# A minibinder against a Bacillus ADP-ribosyltransferase

The target is an ADP-ribosyltransferase from Bacillus, possibly a single domain of it: MVHDHKHKISDKEHVIHNDSQMRAERELAKKTNGRHVVTISSDVPDLNGIPPQPRPSGPLGEQSTIYYTDPSSGKLTHIWEDNPILPGGGRWKKL

The starting design is a helical minibinder of 89 residues: SIFDRLSGRAVSLIISVIRRLIAGRMEMRDVVKELVEIIRRNPGLTIKEVLDVVREYLLKIYGAEKEDVEYTIEYLRKAIIREIKKLNQ

This is the structural model for those sequences.
Amino acid sequence: MVHDHKHKISDKEHVIHNDSQMRAERELAKKTNGRHVVTISSDVPDLNGIPPQPRPSGPLGEQSTIYYTDPSSGKLTHIWEDNPILPGGGRWKKL
Amino acid sequence: SIFDRLSGRAVSLIISVIRRLIAGRMEMRDVVKELVEIIRRNPGLTIKEVLDVVREYLLKIYGAEKEDVEYTIEYLRKAIIREIKKLNQ
Repeated sequence: MVHDHKHKISDKEHVIHNDSQMRAERELAKKTNGRHVVTISSDVPDLNGIPPQPRPSGPLGEQSTIYYTDPSSGKLTHIWEDNPILPGGGRWKKL
Repeated sequence: SIFDRLSGRAVSLIISVIRRLIAGRMEMRDVVKELVEIIRRNPGLTIKEVLDVVREYLLKIYGAEKEDVEYTIEYLRKAIIREIKKLNQ
């Protein structure tokens, strides 16, 4: 498993993109027969919003396993369900 | 169906936008802009008619869940109205 965590402190930082770091981590995960896992947290979440905030970009959510982490408890609370027709490209499903 | 009473060219353009969204070649904000442009270029075409084409395609051709389709249709309706107001200022 290759894991990366992203914390968002404002509503202007609500999308985590499939950047070169994410692509490199996913290639490493493939070479080691593991999953690429991204966890996201936010001080200003709107997980049931339209579109949800924070969220992965379409390419990231499609290609990697994405969890939301509650910053106050440190627990994983949601998993991202990719769905291209939805606003934001998916939804947060409660674990 | 809505496909029978609308211009085949207009329907084809709307469906092309949605197919690109599904294929990951467009984002929703760009879908809104393209649908608004289709409305502007086709006198008499209403927001409701555009959304009826999208709804029918997503339900009957793509096979998406009804709840997801209606969620997205309501989002698109509001976003299209906002975009039209912005362009008319």

All structures and binding effects described here come from computation, not from experiment.

The binder sits against a target loop running from N83 to P87. From its helix 3, L58 and Y62 rest on target I85. Along helix 4, D68 hydrogen-bonds to target N83, touches L86 and forms a salt bridge with R91, while binder T72 hydrogen-bonds to the backbone of target I85. Binder Y71 covers target I50, L86 and P87, and Y75, one helical turn later, meets I50 and P87.

## Y71M

Replacing binder Y71 with methionine is predicted to improve binding. The new side chain keeps target I50 and P87 but gives up L86. A slimmer, more flexible group may fit this nonpolar patch better than an aromatic ring. The variant becomes the running best.

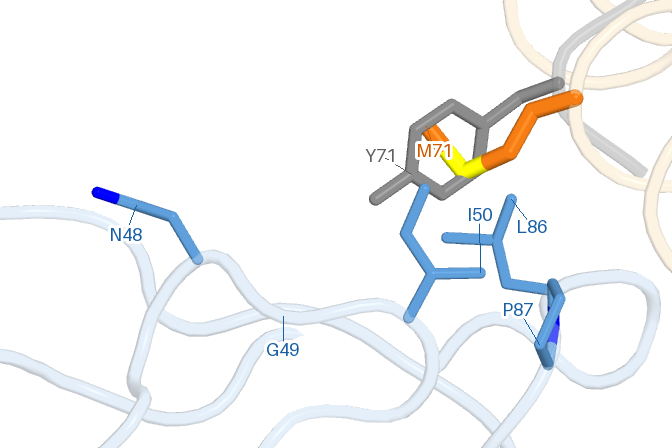
Y71M near target I50, L86 and P87, with the old side chain gray, the new one orange and target residues blue. Only one of the repeated predictions is pictured each time, with dashes for its possible hydrogen bonds; the text follows the consensus of the predictions, so the two can differ.

## E27A and D68K

Together, E27A and D68K bring a large predicted loss, and the binder cannot be placed reliably. Binder E27 only grazes target P59, whereas D68 pairs with target R91. Lysine would put like charges together, a plausible cause that this double replacement does not isolate.

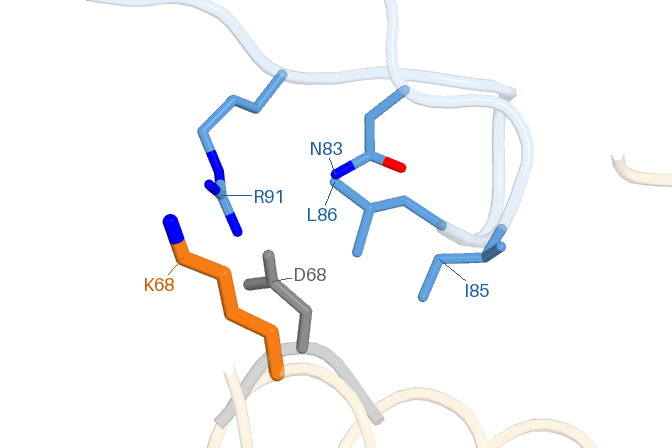
D68K laid onto the earlier pose, beside target N83, I85, L86 and R91.

## M28R and Y75K

The variant with M28R and Y75K is expected to be a much weaker binder, with no dependable bound structure. In the running best, M28 lightly brushes target P84 through P87, and binder Y75 lies on P87. Both replacements bring positive charge toward a nonpolar surface that probably cannot repay the cost of shedding water.

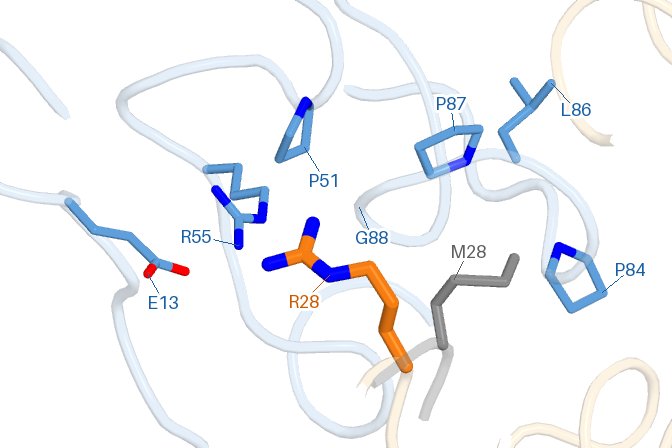
M28R overlaid on the earlier pose, with target residues including R55, P84, L86 and P87.

## L58K and Y75H

Combining L58K with Y75H is computed to be unfavorable and leaves the binder's position uncertain. The original side chains cover target I85 and P87, respectively. A charged lysine and a smaller, more polar ring may shield these residues less well.

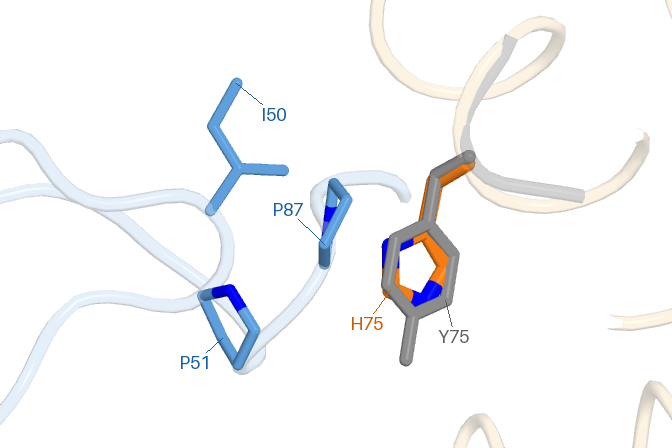
Y75H placed on the earlier pose, near target I50, P51 and P87.

## D68E

D68E is predicted to impair binding. Glutamate keeps the contact with target L86 and the salt bridge to R91, and adds a hydrogen bond to N83. Binder E67 also gains a salt bridge to R91. These contacts do not explain the loss, although the longer side chain may cost more to hold in place.

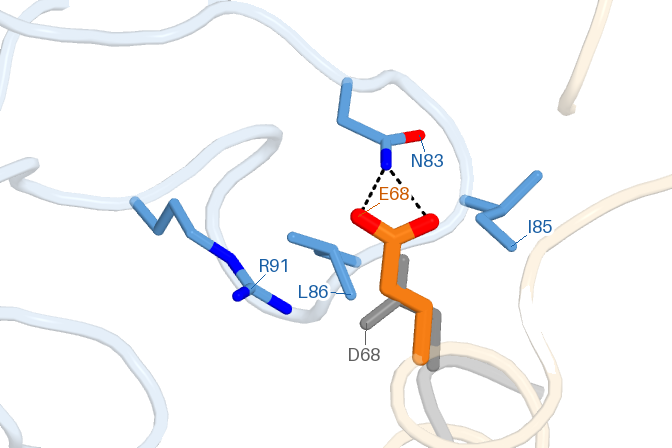
D68E beside target N83, I85, L86 and R91.

## E67S and M71I

E67S with M71I gives a predicted gain, and both are carried forward. Binder position 67 has no lasting target contact before or after. Isoleucine at 71 holds target I50 and P87 and recovers L86, suggesting that its branched shape suits the patch, though serine may contribute too.

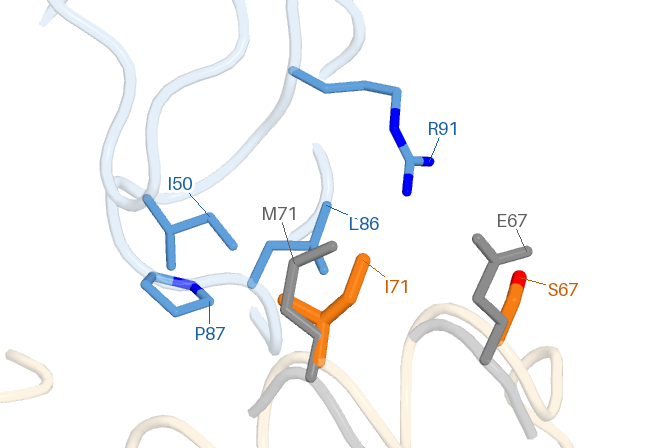
M71I and E67S with target I50, L86, P87 and R91.

## M28A, D68L, V69I and Y75K

The set M28A, D68L, V69I and Y75K is computed to be strongly unfavorable, and no trustworthy complex emerges. Leucine cannot reproduce the polar bonds of binder D68 to target N83 and R91, and lysine replaces the ring lying on target P87. Binder M28 and V69 make only glancing contacts beforehand, so they seem less likely causes.

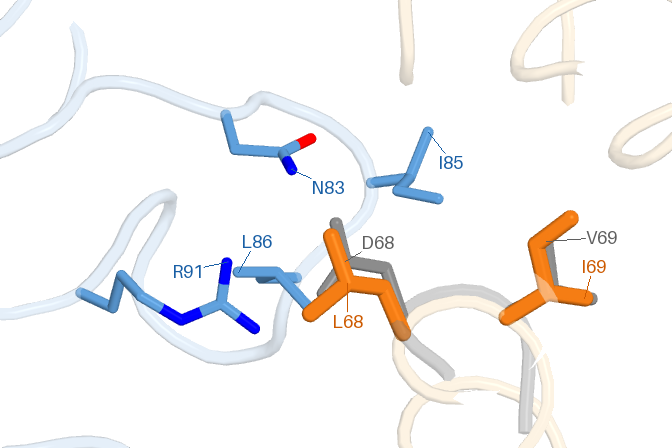
D68L and V69I laid onto the earlier pose, near target N83, I85, L86 and R91.

## S16G and I38V

S16G and I38V leave predicted binding essentially unchanged. Neither binder position, in helix 1 or helix 2, engages the target steadily with either side chain. The running best stays as it is.

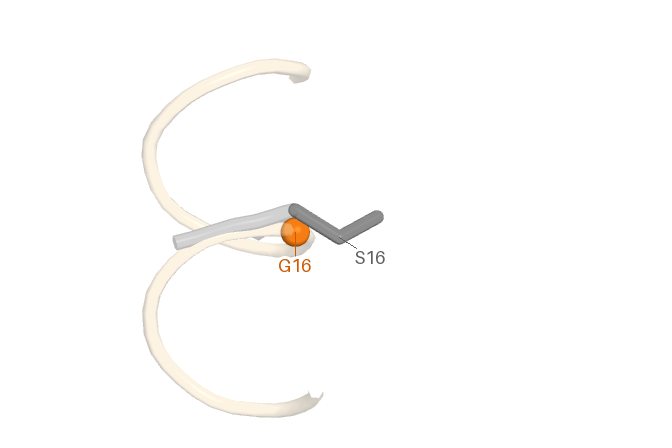
S16G, with no target residue close enough to draw.

## A64G, I71V, T72S and Y75W

With A64G, I71V, T72S and Y75W, the design is expected to be a weaker binder. Serine preserves the bond to the target I85 backbone and tryptophan stays on target P87, but the shorter valine no longer reaches P87. Glycine loses a faint touch on I85, and binder I22 and L58 also stop packing there. This thinner nonpolar cover may outweigh a new hydrogen bond from binder Y62 to target N83.

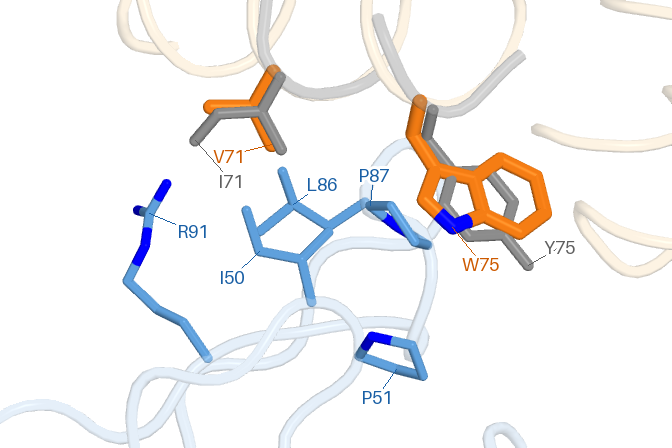
I71V and Y75W among target I50, P51, L86, P87 and R91.

## T72R

T72R alone produces a large predicted loss, with no reliable binding arrangement. Threonine hydrogen-bonds to the backbone of target I85. Arginine is probably too long for a spot where binder helix and target loop approach so closely.

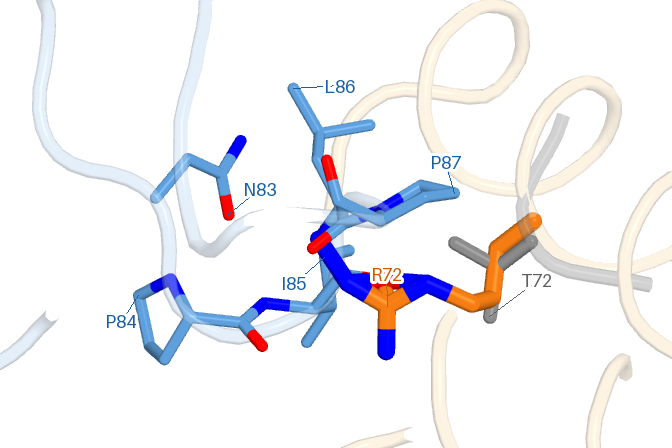
T72R beside target N83 through P87.

## L21Q, A64L, D68Y and Y75F

L21Q, A64L, D68Y and Y75F together are predicted to impair binding severely, leaving the pose in doubt. In the running best, L21 and A64 only skim the target loop, and phenylalanine would retain a ring at 75. Tyrosine at 68 adds bulk and removes the charge facing target R91, a likely but unproven cause.

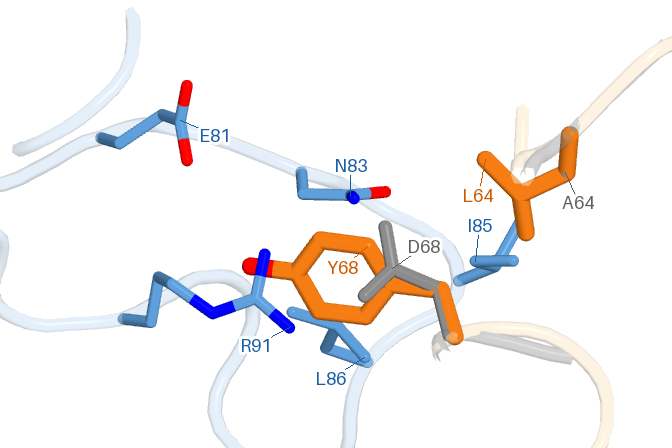
D68Y and A64L overlaid on the earlier pose, with target E81, N83, I85, L86 and R91.

## F3M, A10H, I38V and K78P

The combination of F3M, A10H, I38V and K78P is computed to be strongly favorable, and all four enter the running best. None of these positions contacts the target steadily, before or after. Elsewhere, binder I22 gains packing against target P84, and binder R25 against G58 and P59 in a target helix. In this design R25 also touches target P84, forms salt bridges with E62 and D82, and hydrogen-bonds to the G89 backbone. The replacements may act by adjusting the binder's fold, but none can be credited individually.

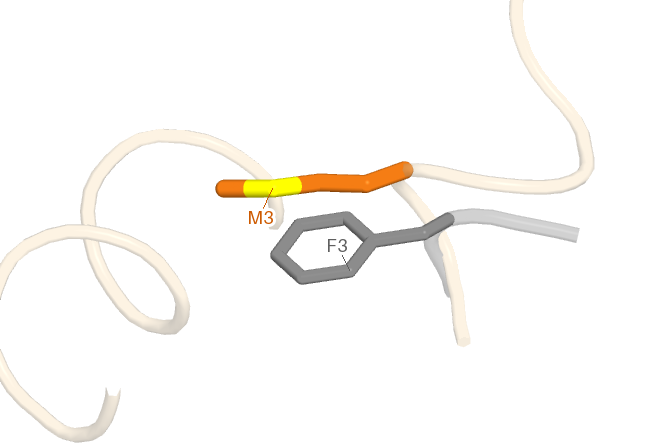
F3M, with no target residue near enough to show.

## I22V, R25E, D68N and Y75F

A large predicted loss follows from I22V, R25E, D68N and Y75F. Glutamate at 25 keeps none of arginine's contacts, plausibly because target E62 and D82 repel it. Asparagine at 68 retains target L86 but loses N83 and R91, and valine at 22 scarcely reaches target P84 and I85. Phenylalanine still lies on target P87.

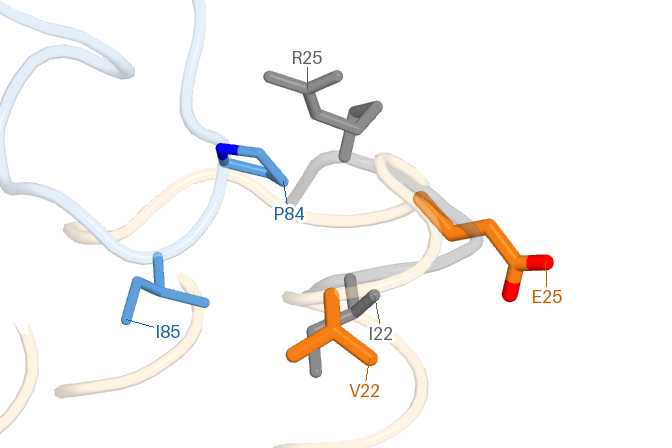
R25E and I22V near target P84 and I85, with the old binder laid onto the new pose.

## R25I and I71L

R25I paired with I71L is expected to make a much weaker binder. Isoleucine at 25 cannot form salt bridges and has no stable target contact. Leucine at 71 keeps only target P87, a hint that the position of the branch matters. Binder I22 also releases target P84 and I85, while binder M28 shifts from P87 to I85.

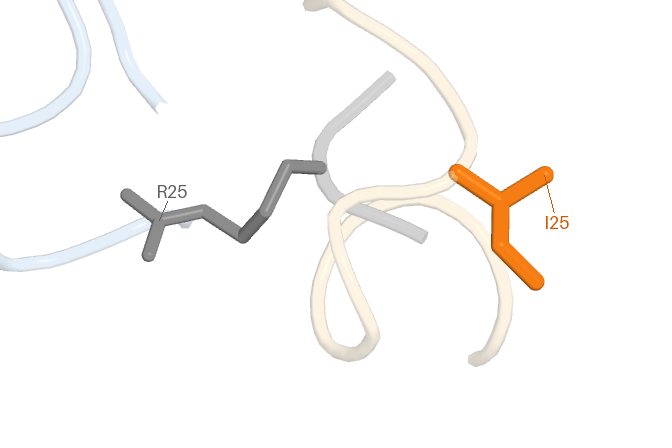
R25I, with the old binder laid onto the new pose and no target residue close enough to draw.

## I71Y

Restoring the original tyrosine through I71Y is predicted to impair binding greatly. The ring meets the same target residues as isoleucine, I50, L86 and P87, but binder I22 loses target P84 and binder R25 loses target P59. Its bulk may shift the binder enough to loosen these other contacts.

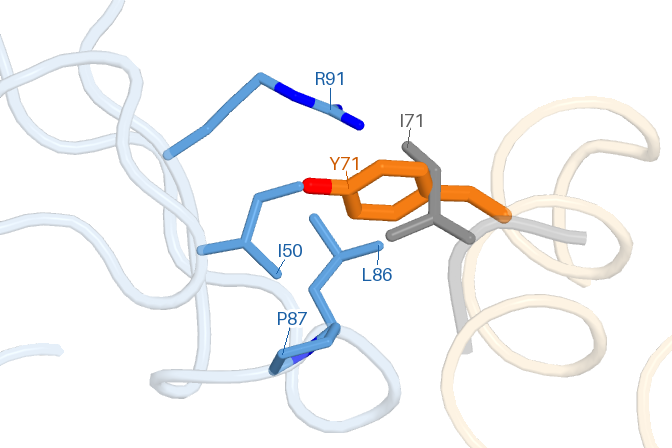
I71Y beside target I50, L86, P87 and R91.

## R25I, M28Y, Y62R and I71L

The variant carrying R25I, M28Y, Y62R and I71L is computed to be highly unfavorable, and its placement is unresolved. It removes the salt bridges of binder R25, puts a charge where binder Y62 covers target I85, and reshapes two side chains that rest on target P87. Any of these could contribute.

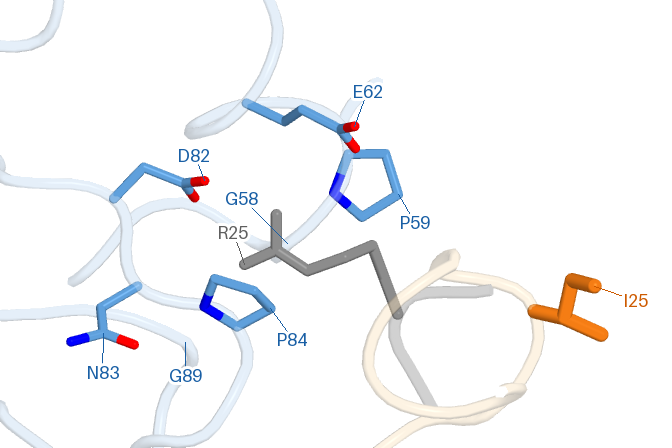
R25I laid onto the earlier pose, with target residues including G58, P59, E62, D82 and G89.

## The final design and what the target wants

The overall best design carries F3M, A10H, I38V, E67S, Y71I and K78P. It is expected to be a much stronger binder than the start, and its interface is modelled with confidence.

Its sequence is: SIMDRLSGRHVSLIISVIRRLIAGRMEMRDVVKELVEVIRRNPGLTIKEVLDVVREYLLKIYGAEKSDVEITIEYLRPAIIREIKKLNQ

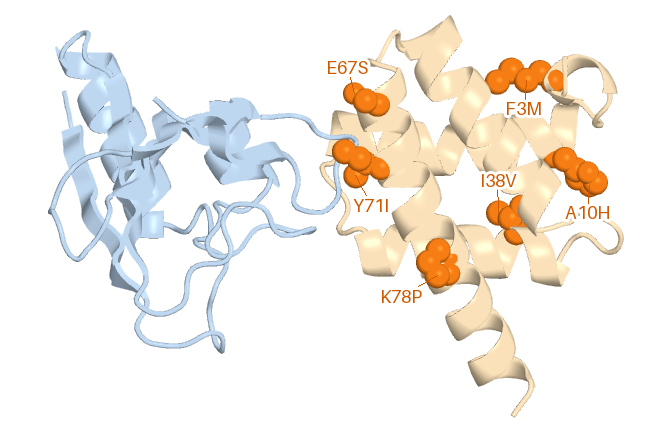
The final complex, with the target pale blue, the binder pale orange and side chains that differ from the start as orange spheres.

The predictions favor a binder that surrounds the target's P84 to P87 stretch with nonpolar surface: binder I22, L58 and Y62 around target I85, and binder M28 and Y75 on target P87. At binder position 71 they favor isoleucine, which spans target I50, L86 and P87 without tyrosine's bulk. Valine and leucine cover less, though both appear only alongside other replacements.

Polar anchors border this patch. Binder R25 offers a long, positive side chain to target E62 and D82, binder D68 a short acid to target N83 and R91, and binder T72 a small hydroxyl-bearing side chain to the I85 backbone. Away from the interface, binder M3, H10, V38 and P78 are favored as a group.

The predictions disfavor glutamate at 68, tyrosine at 71 and arginine at 72. On the less direct evidence of combined replacements, they also advise against removing or reversing the charges at 25 and 68, and against placing positive charges at 28, 58, 62 or 75.